Binder edits against the caspase-9 CARD domain

One arginine stood out on the CARD domain of mouse caspase-9: set in a helical face crowded with other arginines, it met both an isoleucine and a glutamate of the starting 92-residue minibinder. All structures here were predicted, and each reported effect rested on a model's score for the interface, not on measurement.

Target sequence: MDEADRQLLRRCRVRLVSELQVAELWDALLSRELFTRDMIEDIQQAGSGSRRDQARQLVTDLETRGRQALPLFISCLEDTGQGTLASLLQSG

Starting binder: SKKVEELKEKLKNKNLTIKEMQEIMYEILDLKREAAIEDGGYEPILEPGPDGYDYYKRNKPIGKNKKIIEELTKLLIEVENRLEAKEKEASQ

A model of the two together, with the target as the first chain:
């Protein structure tokens, strides 16, 4: 992820952790190869395994997934009915 | 570590502005990433990005920095919660 995308993601972090519906994302993330199955399992087990803990870990690990990480993640949000969050990341 | 203790001390101030708390959050995220890299918990993605950095595959860390990462995660959650509360107050 380049620095501009990382800074955008970090500016949106609190809102993403609050609102992200991670249960809807796993299949989309895997099909786009944004995360491996092992990475998804680790994210699902993060902290207490709560939605917030999973969202925190997902957004943190997203910074490690290459230059297309943020565009692919936005596409996952759009495909899973999370267009408000997708729009937030596009308006930056 | 000295950085972790400095962050704990800064967070004792209950009058931090939103901007100051965001800057602390960004520093915590950087410290977590650096500690994870030092543990060997990331490796470059095989496909190079346009800027050549920040493309990491998440690995299982060797555990050298496990305790520091756990402490930073606790501080990160505290800052996120304080920022979320401040944002809700501002929207009222």
């Amino acid at each position: 992820m380049d620095e501009a995308d990382r800074q955008l993601l970090r500016r949106c972090r609190v809102r993403l952790v609050s609102e992200l519906q991670v249960a809807e994302l796993w299949d989309a993330l895997l099909s786009r190869e944004l995360f491996t199955r092992d990475m998804i399992e680790d994210i699902q087990q993060a902290g207490s395994g709560s939605r917030r803990d999973q969202a925190r870990q997902l957004v943190t690990d997203l910074e490690t997934r290459g230059r297309q990480a943020l565009p692919l993640f936005i596409s996952c949000l759009e495909d899973t009915g999370q267009g408000t969050l997708a729009s937030l990341l596009q308006s930056g | 570590s000295k950085k972790v203790e400095e962050l704990k001390e800064k967070l004792k101030n209950k009058n931090l502005t939103i901007k100051e708390m965001q800057e602390i959050m960004y520093e915590i995220l950087d410290l977590k990433r650096e500690a994870a890299i030092e543990d060997g918990g990331y490796e470059p993605i095989l496909e190079p990005g346009p800027d050549g950095y920040d493309y990491y595959k998440r690995n299982k860390p060797i555990g050298k920095n496990k305790k520091i990462i756990e402490e930073l995660t606790k501080l990160l959650i505290e800052v996120e919660n304080r920022l979320e509360a401040k944002e809700k107050e501002a929207s009222q």

Edits were always to the binder and were made on the best design so far, the incumbent.

Trial 1. Y26V, Y53F and E80R changed Tyr26, which lay against target Arg10, Tyr53, which grazed target Met1, and Glu80, which formed salt bridges with target Arg13 and Arg56. The set was predicted to be strongly deleterious, and no reliable pose emerged. Placing an arginine among arginines plausibly caused repulsion, although the other edits may have contributed.

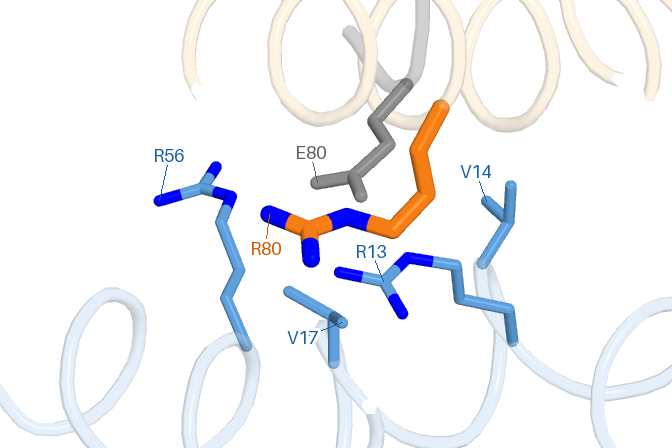
E80R overlaid on the earlier pose near target Arg13 and Arg56, with the old side chain gray, the new one orange and target residues blue. Dashes in these pictures mark polar contacts in a single prediction; the text goes by what most predictions agree on, which may be fewer bonds.

Trial 2. D30W removed a salt bridge to target Arg10, G49W changed a loop residue without stable contacts, and E80F removed the carboxylate facing target Arg13 and Arg56. Predicted binding was greatly reduced, with no dependable placement of the binder. Aromatic rings can stack on arginine, but here they may have been poor substitutes for charge.

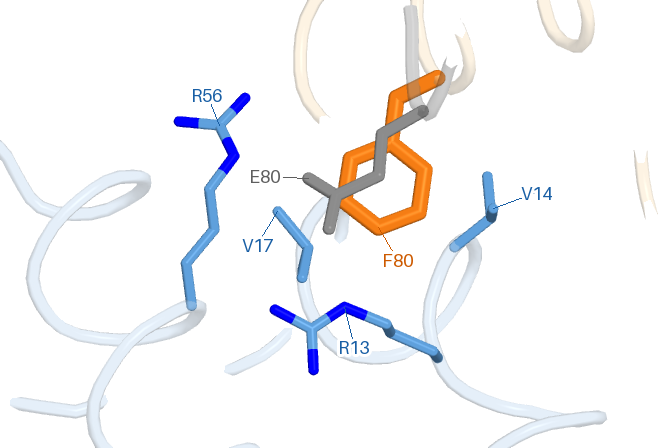
E80F overlaid on the earlier pose, with target Arg13, Val14, Val17 and Arg56.

Trial 3. Y26L and L29A altered side chains resting on target Arg10 and, for Leu29, also Arg13. Y56F altered a strand residue that lay against target Thr64 and made backbone hydrogen bonds with Thr64 and Arg65. The calculation strongly disfavored the combination and left its pose uncertain. Reduced packing along the arginines was one possible cause.

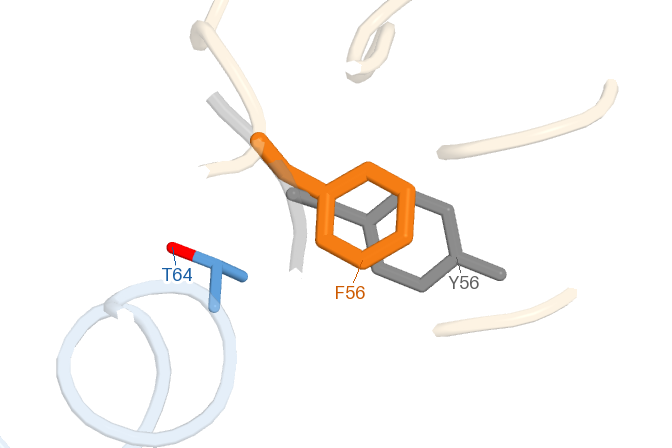
Y56F beside target Thr64.

Trial 4. Y26R alone replaced the helix 2 ring lying on target Arg10. The variant was inferior by the score. The new arginine only brushed target Gln7 and Arg10, suggesting that a flexible cation packed less well than a ring on this positive surface.

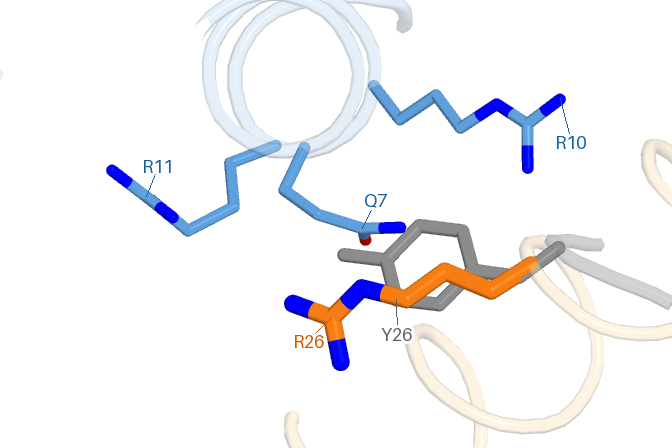
Y26R with target Gln7, Arg10 and Arg11.

Trial 5. L29N, I77V and E80M changed the leucine against target Arg10 and Arg13, the isoleucine against target Arg56, and the glutamate paired with Arg13 and Arg56. Together they were predicted to be highly deleterious. The model could not place the binder reliably, perhaps because nonpolar packing and charge pairing were weakened at once.

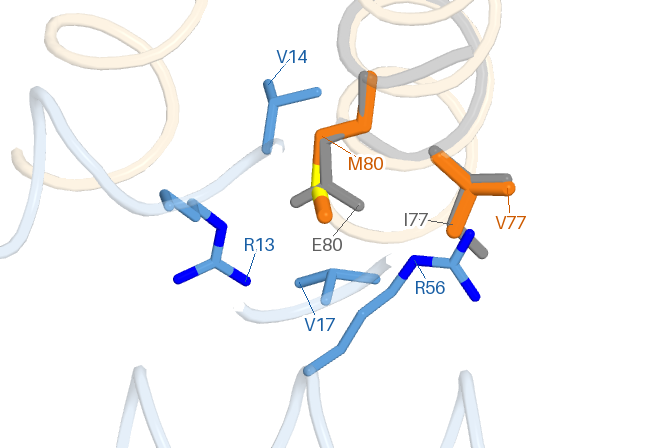
E80M and I77V overlaid on the earlier pose, with target Arg13 and Arg56.

Trial 6. R58Y replaced a strand 2 arginine that formed salt bridges with target Asp42 and Asp61. Predicted binding was improved, and the variant became the incumbent. Tyr58 lay against target Met39 and Asp42 and hydrogen-bonded to Asp42. Elsewhere, binder Lys60 paired with Asp42, and binder Arg33 paired with target Glu63 while nearing target Arg10. The ring probably suited this partly nonpolar patch, leaving lysine to meet the charge.

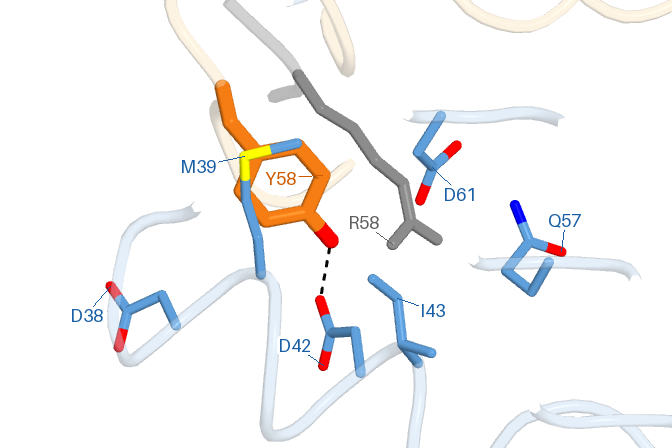
R58Y with target Met39, Asp42 and Asp61.

Trial 7. E47Q, P48A and I62K changed loop residues that had no persistent contact with the target. The calculation favored the set, and it was carried forward in the new incumbent. The replacements made no persistent contact either, so the contacts did not explain the gain, and no single edit could be credited.

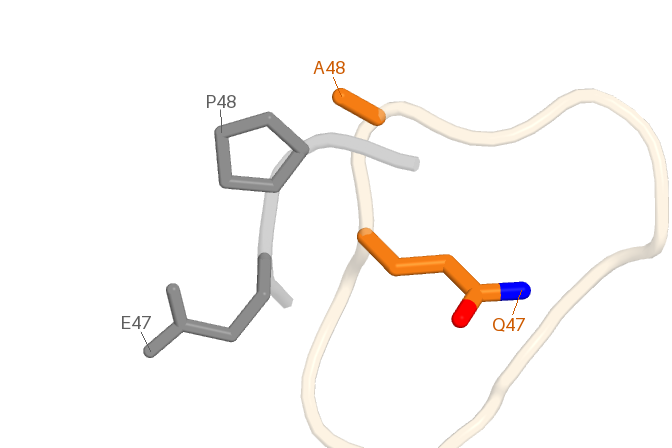
E47Q and P48A, with no target residue near enough to draw.

Trial 8. I77L exchanged the helix 3 isoleucine against target Arg56 for its isomer. By the score, the result was far inferior. Leu77 still touched Arg56, but neighboring binder Leu76 no longer did. Moving the side-chain branch may have disturbed how the helix sat against that arginine.

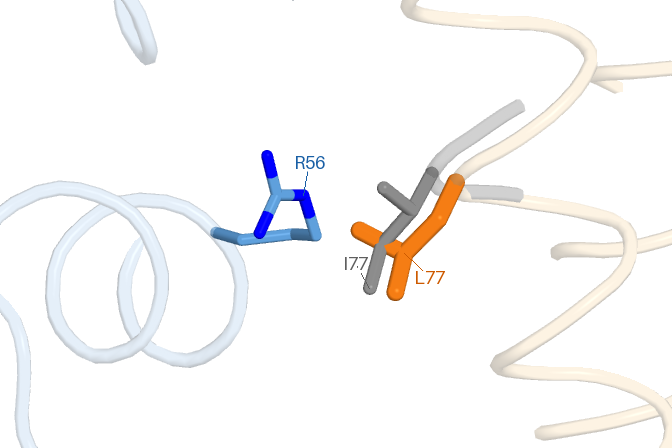
I77L beside target Arg56.

Trial 9. Y26L removed the ring on target Arg10, R33E reversed a charge lying near Arg10 and paired with target Glu63, and Y58R restored the original residue by target Met39 and Asp42. Predicted binding was reduced. Leu26 still touched Arg10 but lacked the backbone hydrogen bond Tyr26 had made there. Glu33 paired with target Arg6 and Arg10 but sat near Glu63, and Arg58 regained its original salt bridges. Binder Tyr55 lost its hydrogen bond to target Arg65, and the Lys60 and Leu76 contacts disappeared. These losses apparently outweighed the new ion pairs.

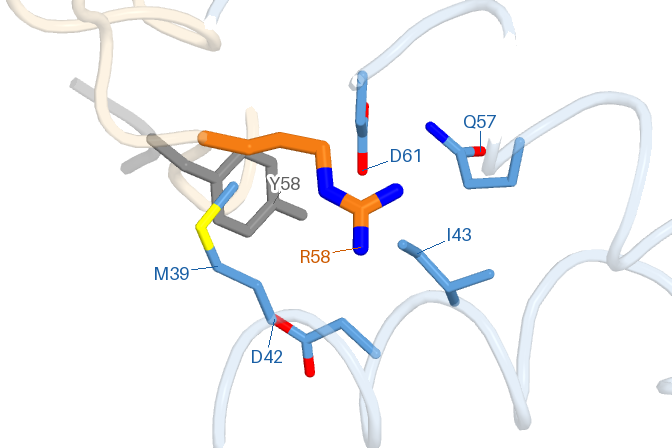
Y58R, with the old binder overlaid on the new pose, near target Met39, Asp42 and Asp61.

Trial 10. Y55Q changed a loop tyrosine lying on target Arg65 and Gly66. L83R and E84N changed helix 3 residues touching target Val14, of which Glu84 also bonded to target Ser18 and Arg52. The calculation heavily disfavored them, yielding no trustworthy pose. Lost ring packing, a lost salt bridge and a new charge by Val14 were all possible causes.

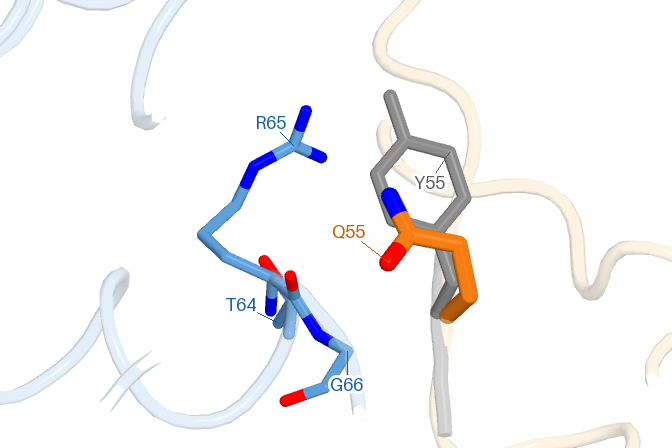
Y55Q with target Thr64, Arg65 and Gly66.

Trial 11. Y56Q replaced the ring on target Thr64, while E80L and E84Q neutralized the glutamates paired with target Arg13, Arg56 and Arg52. The predicted effect was severely deleterious, and the binder's position became uncertain. Helix 3 may have needed its negative charge, although the strand edit confounded that reading.

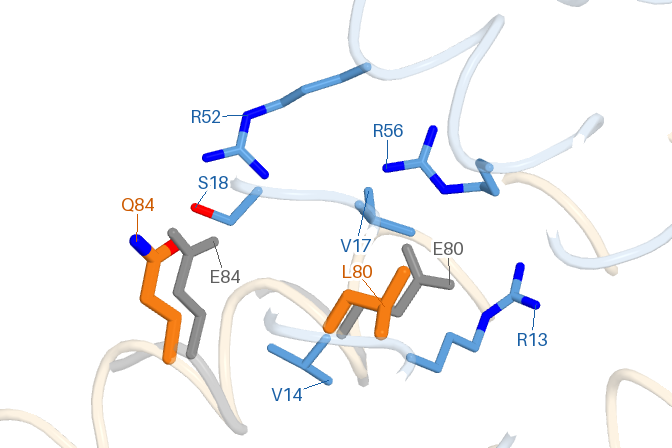
E80L and E84Q overlaid on the earlier pose, with target Arg13, Ser18, Arg52 and Arg56.

Trial 12. R33N shortened the partner of target Glu63, Y56G removed the side chain on target Thr64, and E87I changed a residue skimming target Val14. The variant proved much inferior by the score. Asn33 hydrogen-bonded to Glu63, and Ile87 made no lasting contact. Gly56 kept a backbone bond to target Arg65 but lost Thr64, while binder Tyr55 lost its bond to Arg65. Glycine probably loosened the strand, though its effect was not isolated.

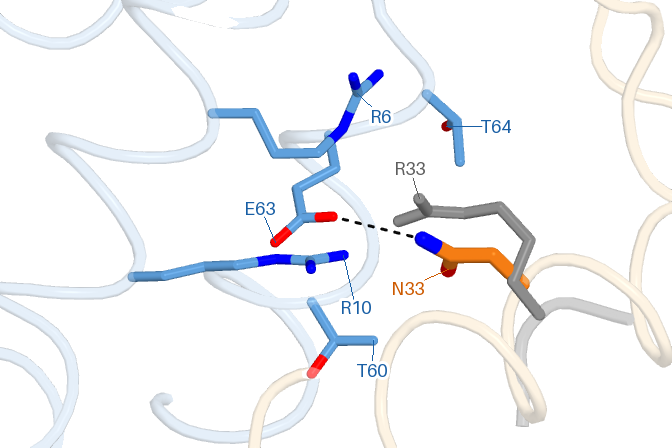
R33N with target Arg6, Arg10 and Glu63.

Trial 13. D51L and Y53L changed loop residues in marginal contact with target Asp2 and Met1, respectively, and E80R reversed the charge facing target Arg13 and Arg56. Predicted binding was sharply reduced, without a credible pose. Since trial 1 also contained E80R, repulsion was a reasonable suspect, but both trials altered Tyr53 too.

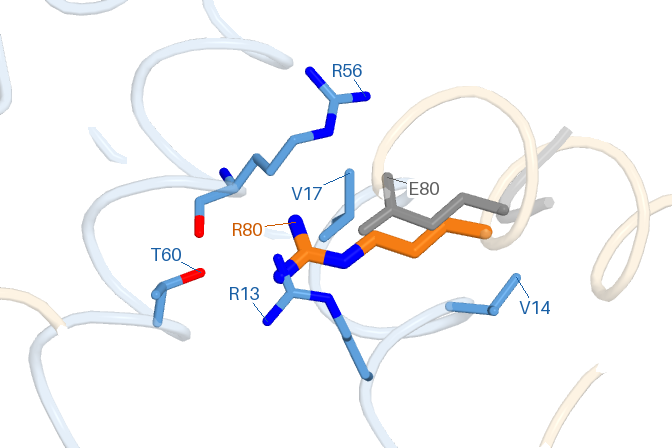
E80R overlaid on the earlier pose, with target Arg13, Arg56 and Thr60.

Trial 14. D30R reversed an aspartate now paired with target Arg6 and Arg10, Y58S removed the ring by target Met39 and Asp42, and L83Q changed a leucine on target Val14. The set was strongly disfavored by the calculation. Gln83 still touched Val14, but Arg30 and Ser58 had no stable partners. Binder Met25 moved from target Arg13 to Val14, and binder Leu29 left Arg10. Charge reversal may have displaced helix 2, while serine was probably too short to replace the ring.

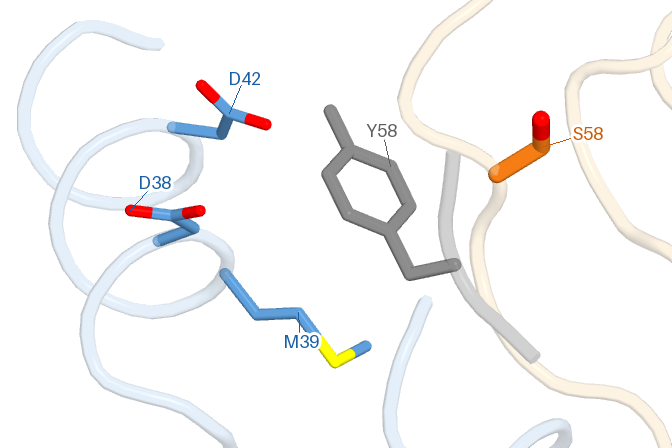
Y58S with target Asp38, Met39 and Asp42.

Trial 15. E80N alone put a shorter, neutral side chain in place of the glutamate bridging target Arg13 and Arg56. It was predicted to be deleterious. Asn80 made only glancing contact with those arginines and target Val14, and binder Leu76 lost touch with Arg56. This isolated edit suggested that the position needed glutamate's charge, its reach, or both.

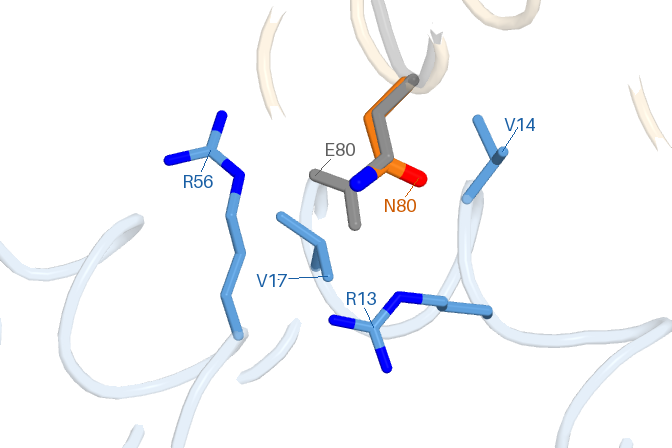
E80N with target Arg13, Val14 and Arg56.

Trial 16. L29M changed the leucine on target Arg10 and Arg13, and K60M removed the salt bridge to target Asp42. D54E lengthened a loop aspartate that paired with target Arg67 and made backbone hydrogen bonds with target Met1 and Gly66. Predicted binding was greatly reduced, and the pose shifted. Met29 kept its packing, but Glu54 only grazed target Thr64 through Gly66, and Met60 had no steady partner. Polar contacts from binder Arg33, Tyr42 and Tyr55 also vanished. The longer acid or the missing lysine may have upset the alignment.

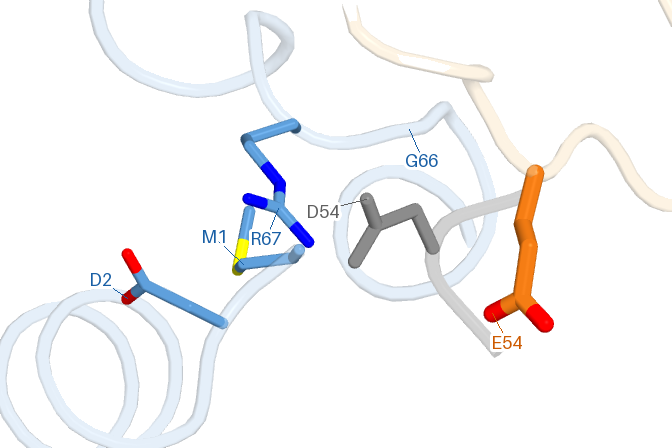
D54E with target Met1, Asp2, Gly66 and Arg67.

The best design was the incumbent from trial 7, carrying E47Q, P48A, R58Y and I62K. It was far superior to the start by the score, and its interface was predicted with confidence.

Final binder: SKKVEELKEKLKNKNLTIKEMQEIMYEILDLKREAAIEDGGYEPILQAGPDGYDYYKYNKPKGKNKKIIEELTKLLIEVENRLEAKEKEASQ

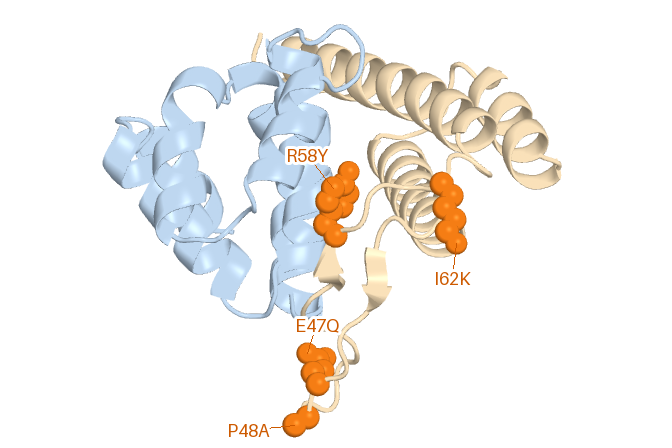
The final complex, with the target pale blue, the binder pale orange and side chains that differ from the start as orange spheres.

Against this target, the predictions favored a binder that met arginines with both acids and close packing. Binder Asp30 faced target Arg6 and Arg10, Glu80 faced Arg13 and Arg56, and Glu84 faced Arg52. Binder Met25, Tyr26, Leu29, Leu76 and Ile77 supplied packing along the arginines, while Leu83 covered target Val14. Across the site, the favored arrangement held binder Asp54, Tyr55 and Tyr56 along target Thr64 through Arg67, with binder Tyr58 and Lys60 at target Asp42.

Single edits gave the firmest support for tyrosine at binder positions 26 and 58, isoleucine at 77 and glutamate at 80; the other preferences were inferred from grouped edits or contacts. The predictions argued against adding positive charge opposite the arginines, removing the acids paired with them, or trimming the interface tyrosines, and against assuming that a swap as small as isoleucine to leucine would be harmless.